Q: The target is the acetolactate synthase small subunit from Agathobaculum: MVLEQIMKQLAKLEEVMHVVHLEEDSSCCSELVFVKLHTPDGGVRSDIRQLCDLYGARVVDTQESEIIIELSEVPSRIDAFLDVISNFKILEMSRSGVTAIEK

The starting antibody Fv, with heavy and light chains each numbered sequentially: VH: EVQLQESGPSLVKPSQTLSLTCSVTGDSIRYYSLSWIRKFPGNKLEYMGYINSEDYIRYHPSLKSRISITRDTSKNQYYLQLNSVTTEDTATYYCASPNGDVWGAGTTVTVSS VL: DIVLTQSPATLSVTPGDSVSLSCRASQSVSTELHWYQQKSHESPRLLIKYASTRLSGIPSRFSGSGSGTDFTLSINSVETEDFGMYFCQQLLQFPFTFGGGTKLEIK

A: All the structures and binding outcomes here are computer predictions, not measurements.

Q: Heavy Asn52 hydrogen-bonds to target Ser86. N52Y: keep or toss, going by predicted binding?

A: Toss; predicted binding worsens sharply. The variant has no reliable placement on the target. Tyrosine is probably too large to fit where the short amide reaches Ser86.

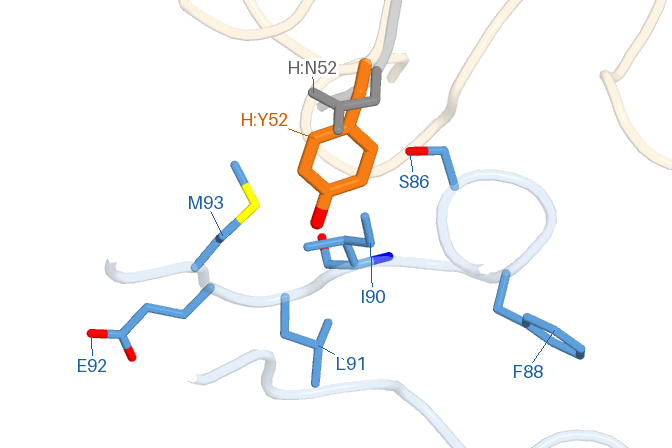
Heavy N52Y overlaid on the parent's pose near target Ser86 and Ile90, with the old side chain gray, the new one orange and target residues blue. Only one of the repeated predictions is pictured each time, with dashes for its possible hydrogen bonds; the text follows the consensus of the predictions, so the two can differ.

Q: Heavy Asn99, in CDR-H3, only grazes target Asn87. Would you expect N99M to loosen the binder's hold?

A: No, the predicted hold tightens, and this variant becomes the parent sequence. Methionine packs against target Asn87 and Phe88. Its longer, flexible, nonpolar side chain likely covers surface that asparagine cannot reach.

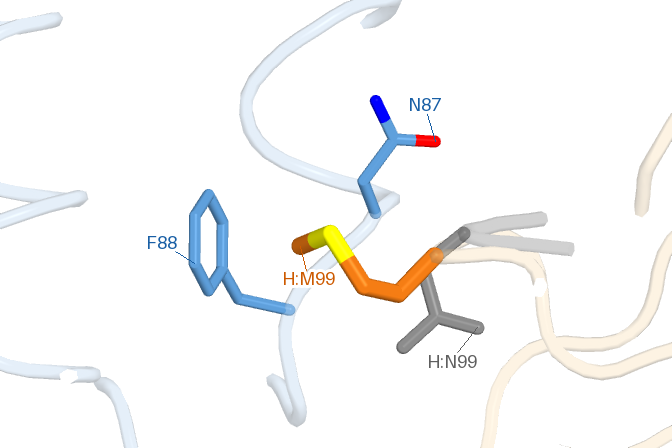
Heavy N99M beside target Asn87 and Phe88.

Q: Light Phe94 rests against target Asp83. Would swapping the parent sequence for the F94P variant improve our hit?

A: No, a large predicted setback, with no convincing bound structure. Proline removes the aromatic ring and constrains the CDR-L3 backbone; either could be responsible.

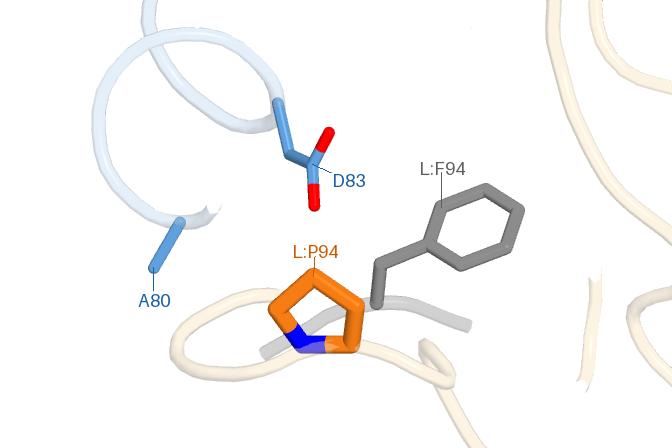
Light F94P near target Ala80 and Asp83.

Q: Heavy Arg58 packs and forms a salt bridge with target Asp83, while heavy Pro98 lies against target Asn87. Suppose R58K and P98T were present. Would this become a poorer binder?

A: No, a better one by prediction, and both changes carry forward. Lysine preserves the packing and salt bridge. Threonine still touches Asn87 and adds a hydrogen bond to the target's Ser86 backbone. That bond may help, but neither change can be credited separately.

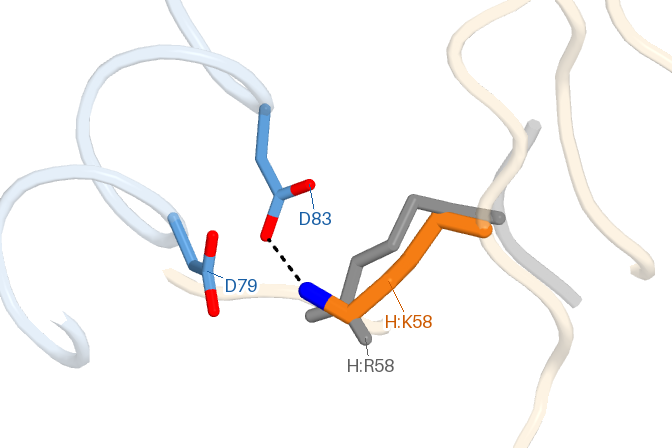
Heavy R58K near target Asp79 and Asp83.

Q: Heavy Thr98 now contacts target Ser86 and Asn87, and light Tyr50 covers target Asp47 and Phe88. Is predicted binding lower or higher after heavy T98L with light Y50N?

A: Much lower, and the binding arrangement becomes uncertain. Leucine is bulkier than threonine and lacks its hydroxyl, while asparagine offers less surface than tyrosine. Either could hurt, and both are dropped.

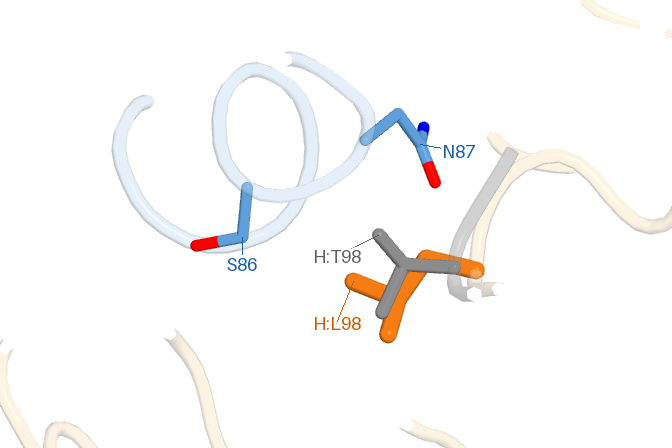
Heavy T98L beside target Ser86 and Asn87.

Q: In CDR-H1, heavy Tyr31 lies against target Lys89 and Leu91, and heavy Ser33 hydrogen-bonds to the target's Ser86 backbone. Y31M with S33I: keep or toss?

A: Toss; predicted binding is far worse, without a dependable docked structure. Isoleucine may crowd the target backbone, or methionine may poorly replace the flat ring. The pair leaves that unresolved.

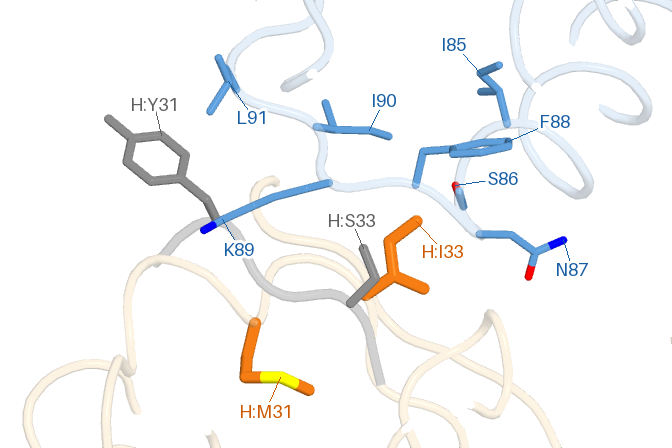
Heavy S33I and Y31M overlaid on the parent's pose near target Ser86, Lys89 and Leu91.

Q: Heavy Tyr50 hydrogen-bonds to target Asp83 and packs against it and Ser86. Heavy Tyr56 touches target Leu82 and Met93. Would you expect Y50M with Y56R to loosen the hold?

A: Yes, the modelled hold loosens greatly, so neither stays. Methionine keeps the packing without the hydrogen bond. Arginine touches target Asp79 and Leu82, bonds to the Asp79 backbone and forms salt bridges with Asp79 and Asp83, but sits near the positively charged target Arg95. Heavy Thr98 loses its hydrogen bond, though it and heavy Ser33 now pack against target Ser86. Repulsion and the loss of two rings may outweigh the new salt bridges.

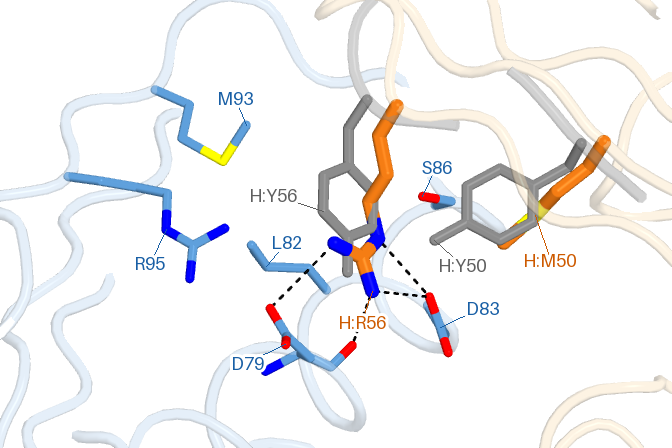
Heavy Y56R and Y50M among target Asp79, Leu82, Asp83, Ser86 and Arg95.

Q: Heavy Asn52 bonds to target Ser86, and the light Leu92 backbone bonds to target Tyr55. Would swapping the parent sequence for the variant with heavy N52V and light L92Q improve our hit?

A: No, a major predicted setback, with no trustworthy placement. Valine's side chain cannot hydrogen-bond, and the N52Y result makes this position the likelier cause, although the light change may contribute.

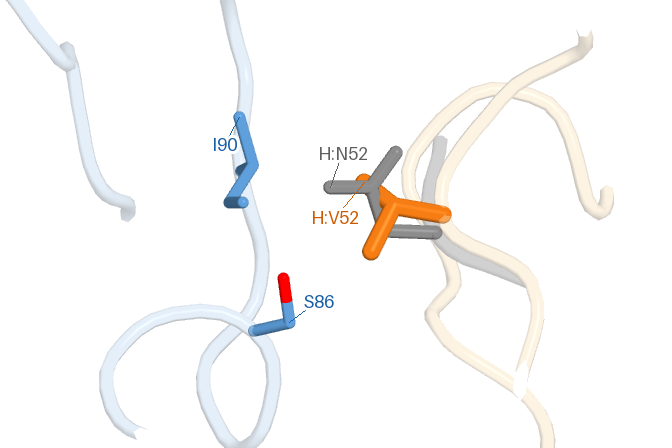
Heavy N52V overlaid on the parent's pose near target Ser86 and Ile90.

Q: Light Leu92 has that backbone hydrogen bond to target Tyr55. Suppose L92S were present alone. Would this become a poorer binder?

A: No, it is predicted to be about as good as before, and the parent sequence stays. Serine makes the same backbone bond, which probably explains why the side chain matters little.

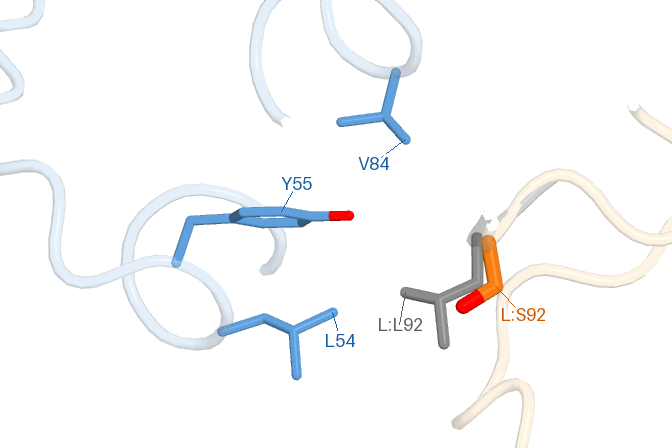
Light L92S near target Leu54, Tyr55 and Val84.

Q: Heavy Ser33 hydrogen-bonds to the backbone of target Ser86. Is predicted binding lower or higher after S33L?

A: Far lower, and no clear binding mode emerges. Leucine adds bulk close to the target backbone and removes the hydroxyl. Alongside the variant containing S33I, this suggests there is room only for something small.

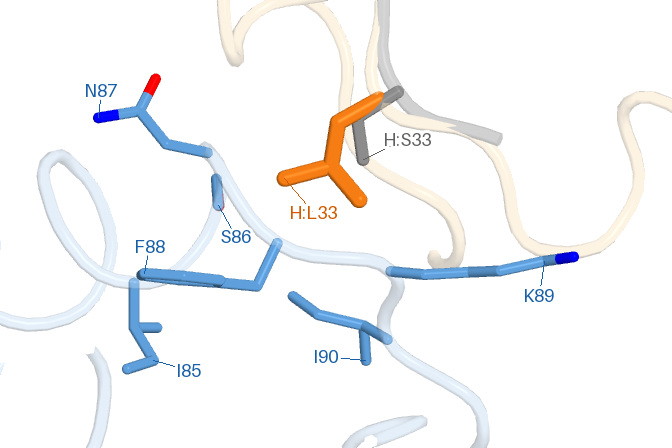
Heavy S33L overlaid on the parent's pose near target Ser86, Asn87 and Phe88.

Q: Heavy Lys58 forms a salt bridge with target Asp83, and light Leu91 just brushes target Val84 and Asn87. Heavy K58I with light L91T: keep or toss?

A: Toss; computed binding falls steeply, and the binder's position is uncertain. Removing a positive charge beside Asp83 is the plausible cause, but the light change could also disturb its loop.

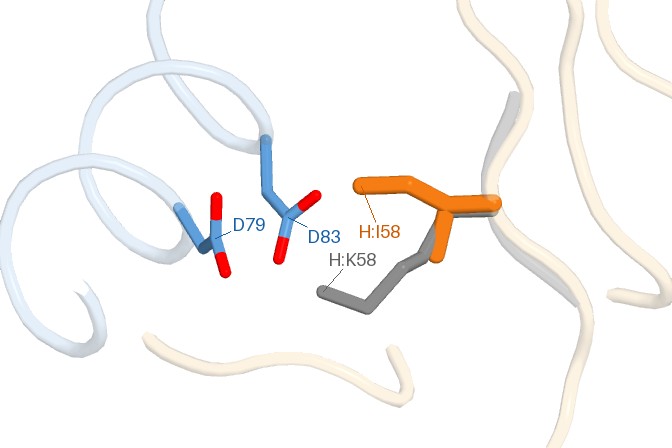
Heavy K58I overlaid on the parent's pose near target Asp79 and Asp83.

Q: Heavy Tyr31 touches target Lys89 and Leu91. Heavy Tyr50 packs against target Asp83 and Ser86, hydrogen-bonding to the former. Would you expect Y31F with Y50K to loosen the hold?

A: Yes, the predicted hold loosens drastically, leaving no credible complex. Y31F removes only a hydroxyl, so suspicion falls more on Y50K, which trades a ring for a flexible, charged chain. Neither is isolated here.

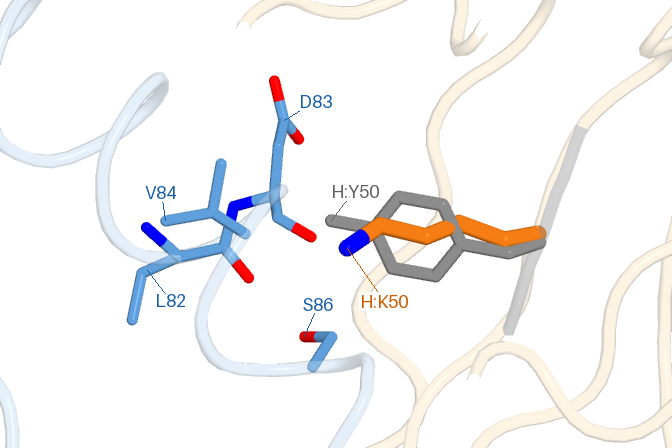
Heavy Y50K overlaid on the parent's pose near target Asp83 and Ser86.

Q: Heavy Tyr50 still has those contacts with target Asp83 and Ser86. Would swapping the parent sequence for the Y50F variant improve our hit?

A: Yes, a predicted improvement, and it becomes the parent sequence. Phenylalanine keeps the packing but gives up the hydrogen bond. Heavy Tyr56 now packs against and hydrogen-bonds to target Asp83, and also bonds to the Asp79 backbone, while heavy Ser33 loses its bond to target Ser86. The ring seems to be what position 50 needs, and removing its hydroxyl may free Asp83 for Tyr56.

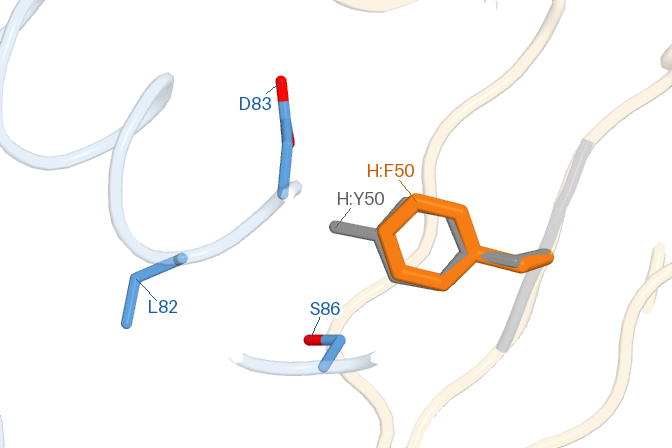
Heavy Y50F beside target Leu82, Asp83 and Ser86.

Q: Light Phe96 sits against target Asp83 and Val84. Suppose F96P were present. Would this become a poorer binder?

A: No, about as good in the prediction, and the parent sequence is retained. Proline makes no lasting target contact, and packing disappears between heavy Tyr56 and target Asp83, and between heavy Thr98 and target Asn87. The contacts do not explain why this costs so little.

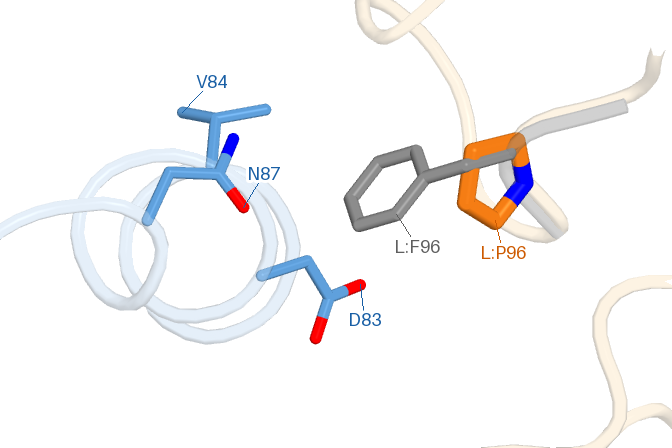
Light F96P near target Asp83, Val84 and Asn87.

Q: Heavy Asp55 has no persistent target contact. Heavy Thr98 bonds to the target's Ser86 backbone and touches Asn87. Is predicted binding lower or higher after D55G with T98I?

A: Considerably lower, so both are discarded. Glycine makes no stable contact either, and isoleucine packs against Ser86 and Asn87 without the hydrogen bond. Position 98 may dislike nonpolar side chains bigger than proline, as the variant containing T98L also suggests, but glycine could instead be making CDR-H2 too flexible.

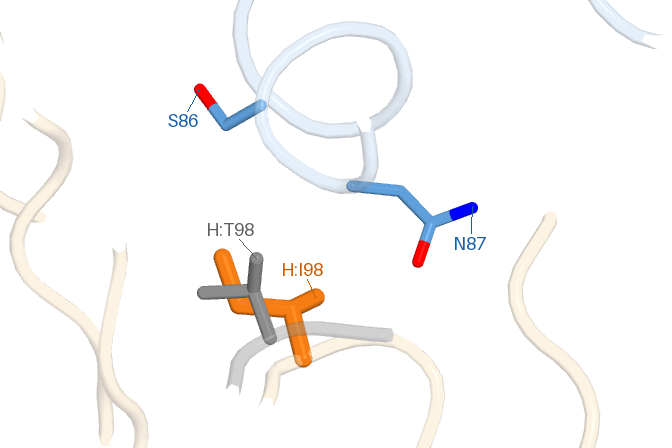
Heavy T98I beside target Ser86 and Asn87.

Q: Heavy Asn52 hydrogen-bonds to target Ser86 and now also touches Ile90. N52G: keep or toss?

A: Toss; predicted binding worsens greatly. Glycine loses both contacts. Heavy Glu54 also leaves target Glu92 and Met93, and heavy Tyr56 stops packing against target Asp83, although heavy Ser33 regains its backbone bond to target Ser86. With tyrosine and valine also faring badly, asparagine's size and polar tip probably help seat CDR-H2.

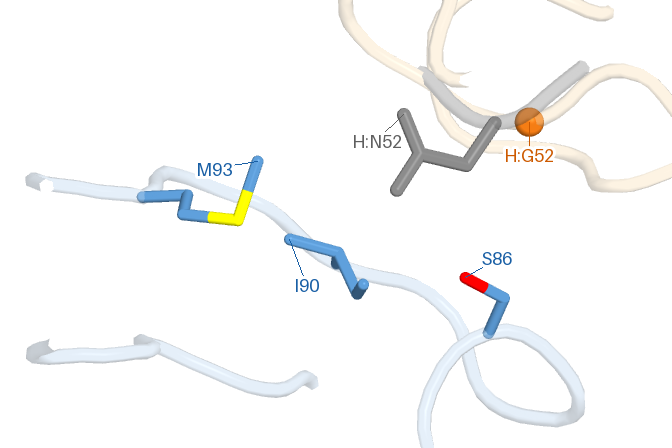
Heavy N52G near target Ser86, Ile90 and Met93.

Q: Which design is best overall?

A: The one carrying heavy Y50F, R58K, P98T and N99M, with the light chain unchanged. It has a confidently modelled interface and is predicted to bind far better than the start: VH: EVQLQESGPSLVKPSQTLSLTCSVTGDSIRYYSLSWIRKFPGNKLEYMGFINSEDYIKYHPSLKSRISITRDTSKNQYYLQLNSVTTEDTATYYCASTMGDVWGAGTTVTVSS VL: DIVLTQSPATLSVTPGDSVSLSCRASQSVSTELHWYQQKSHESPRLLIKYASTRLSGIPSRFSGSGSGTDFTLSINSVETEDFGMYFCQQLLQFPFTFGGGTKLEIK

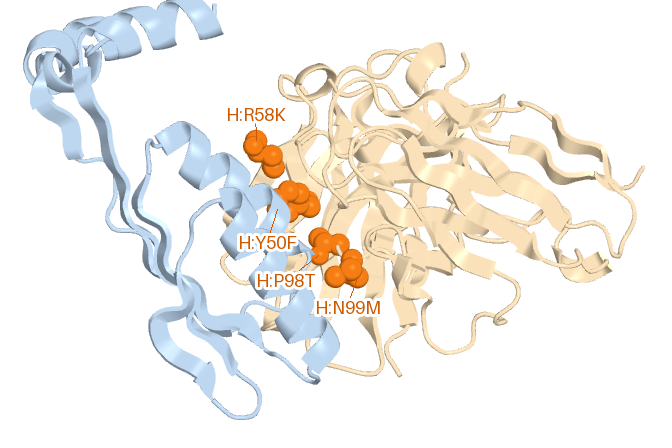
The final complex, with the target pale blue, the binder pale orange and side chains that differ from the start as orange spheres.

Q: What does this target want from a binder?

A: The predictions favor a close fit to the target helix bearing Asp83, Ser86 and Asn87, and the loop after it. Around Asp83, they favor phenylalanine at heavy 50, tyrosine at heavy 56, a positive charge at heavy 58 and phenylalanine at light 94. Around Ser86, they favor compact polar residues: heavy Ser33, Asn52 and Thr98. A longer nonpolar side chain, heavy Met99, suits target Asn87 and Phe88. The preferences at heavy 56, 58 and 98 are less certain because they come from paired changes.

Heavy Tyr31, Ser53 and Glu54 and light Ser30, Lys49 and Tyr50 complete the modelled interface, though none is changed alone. Light 92 tolerates serine and light 96 tolerates proline.

The predictions argue against replacing heavy Asn52, adding bulk at heavy 33 or putting proline at light 94. More tentatively, they disfavor larger nonpolar residues at heavy 98, losing the charge at heavy 58, and trading the rings at heavy 50 and 56 for flexible chains, even ones that add salt bridges.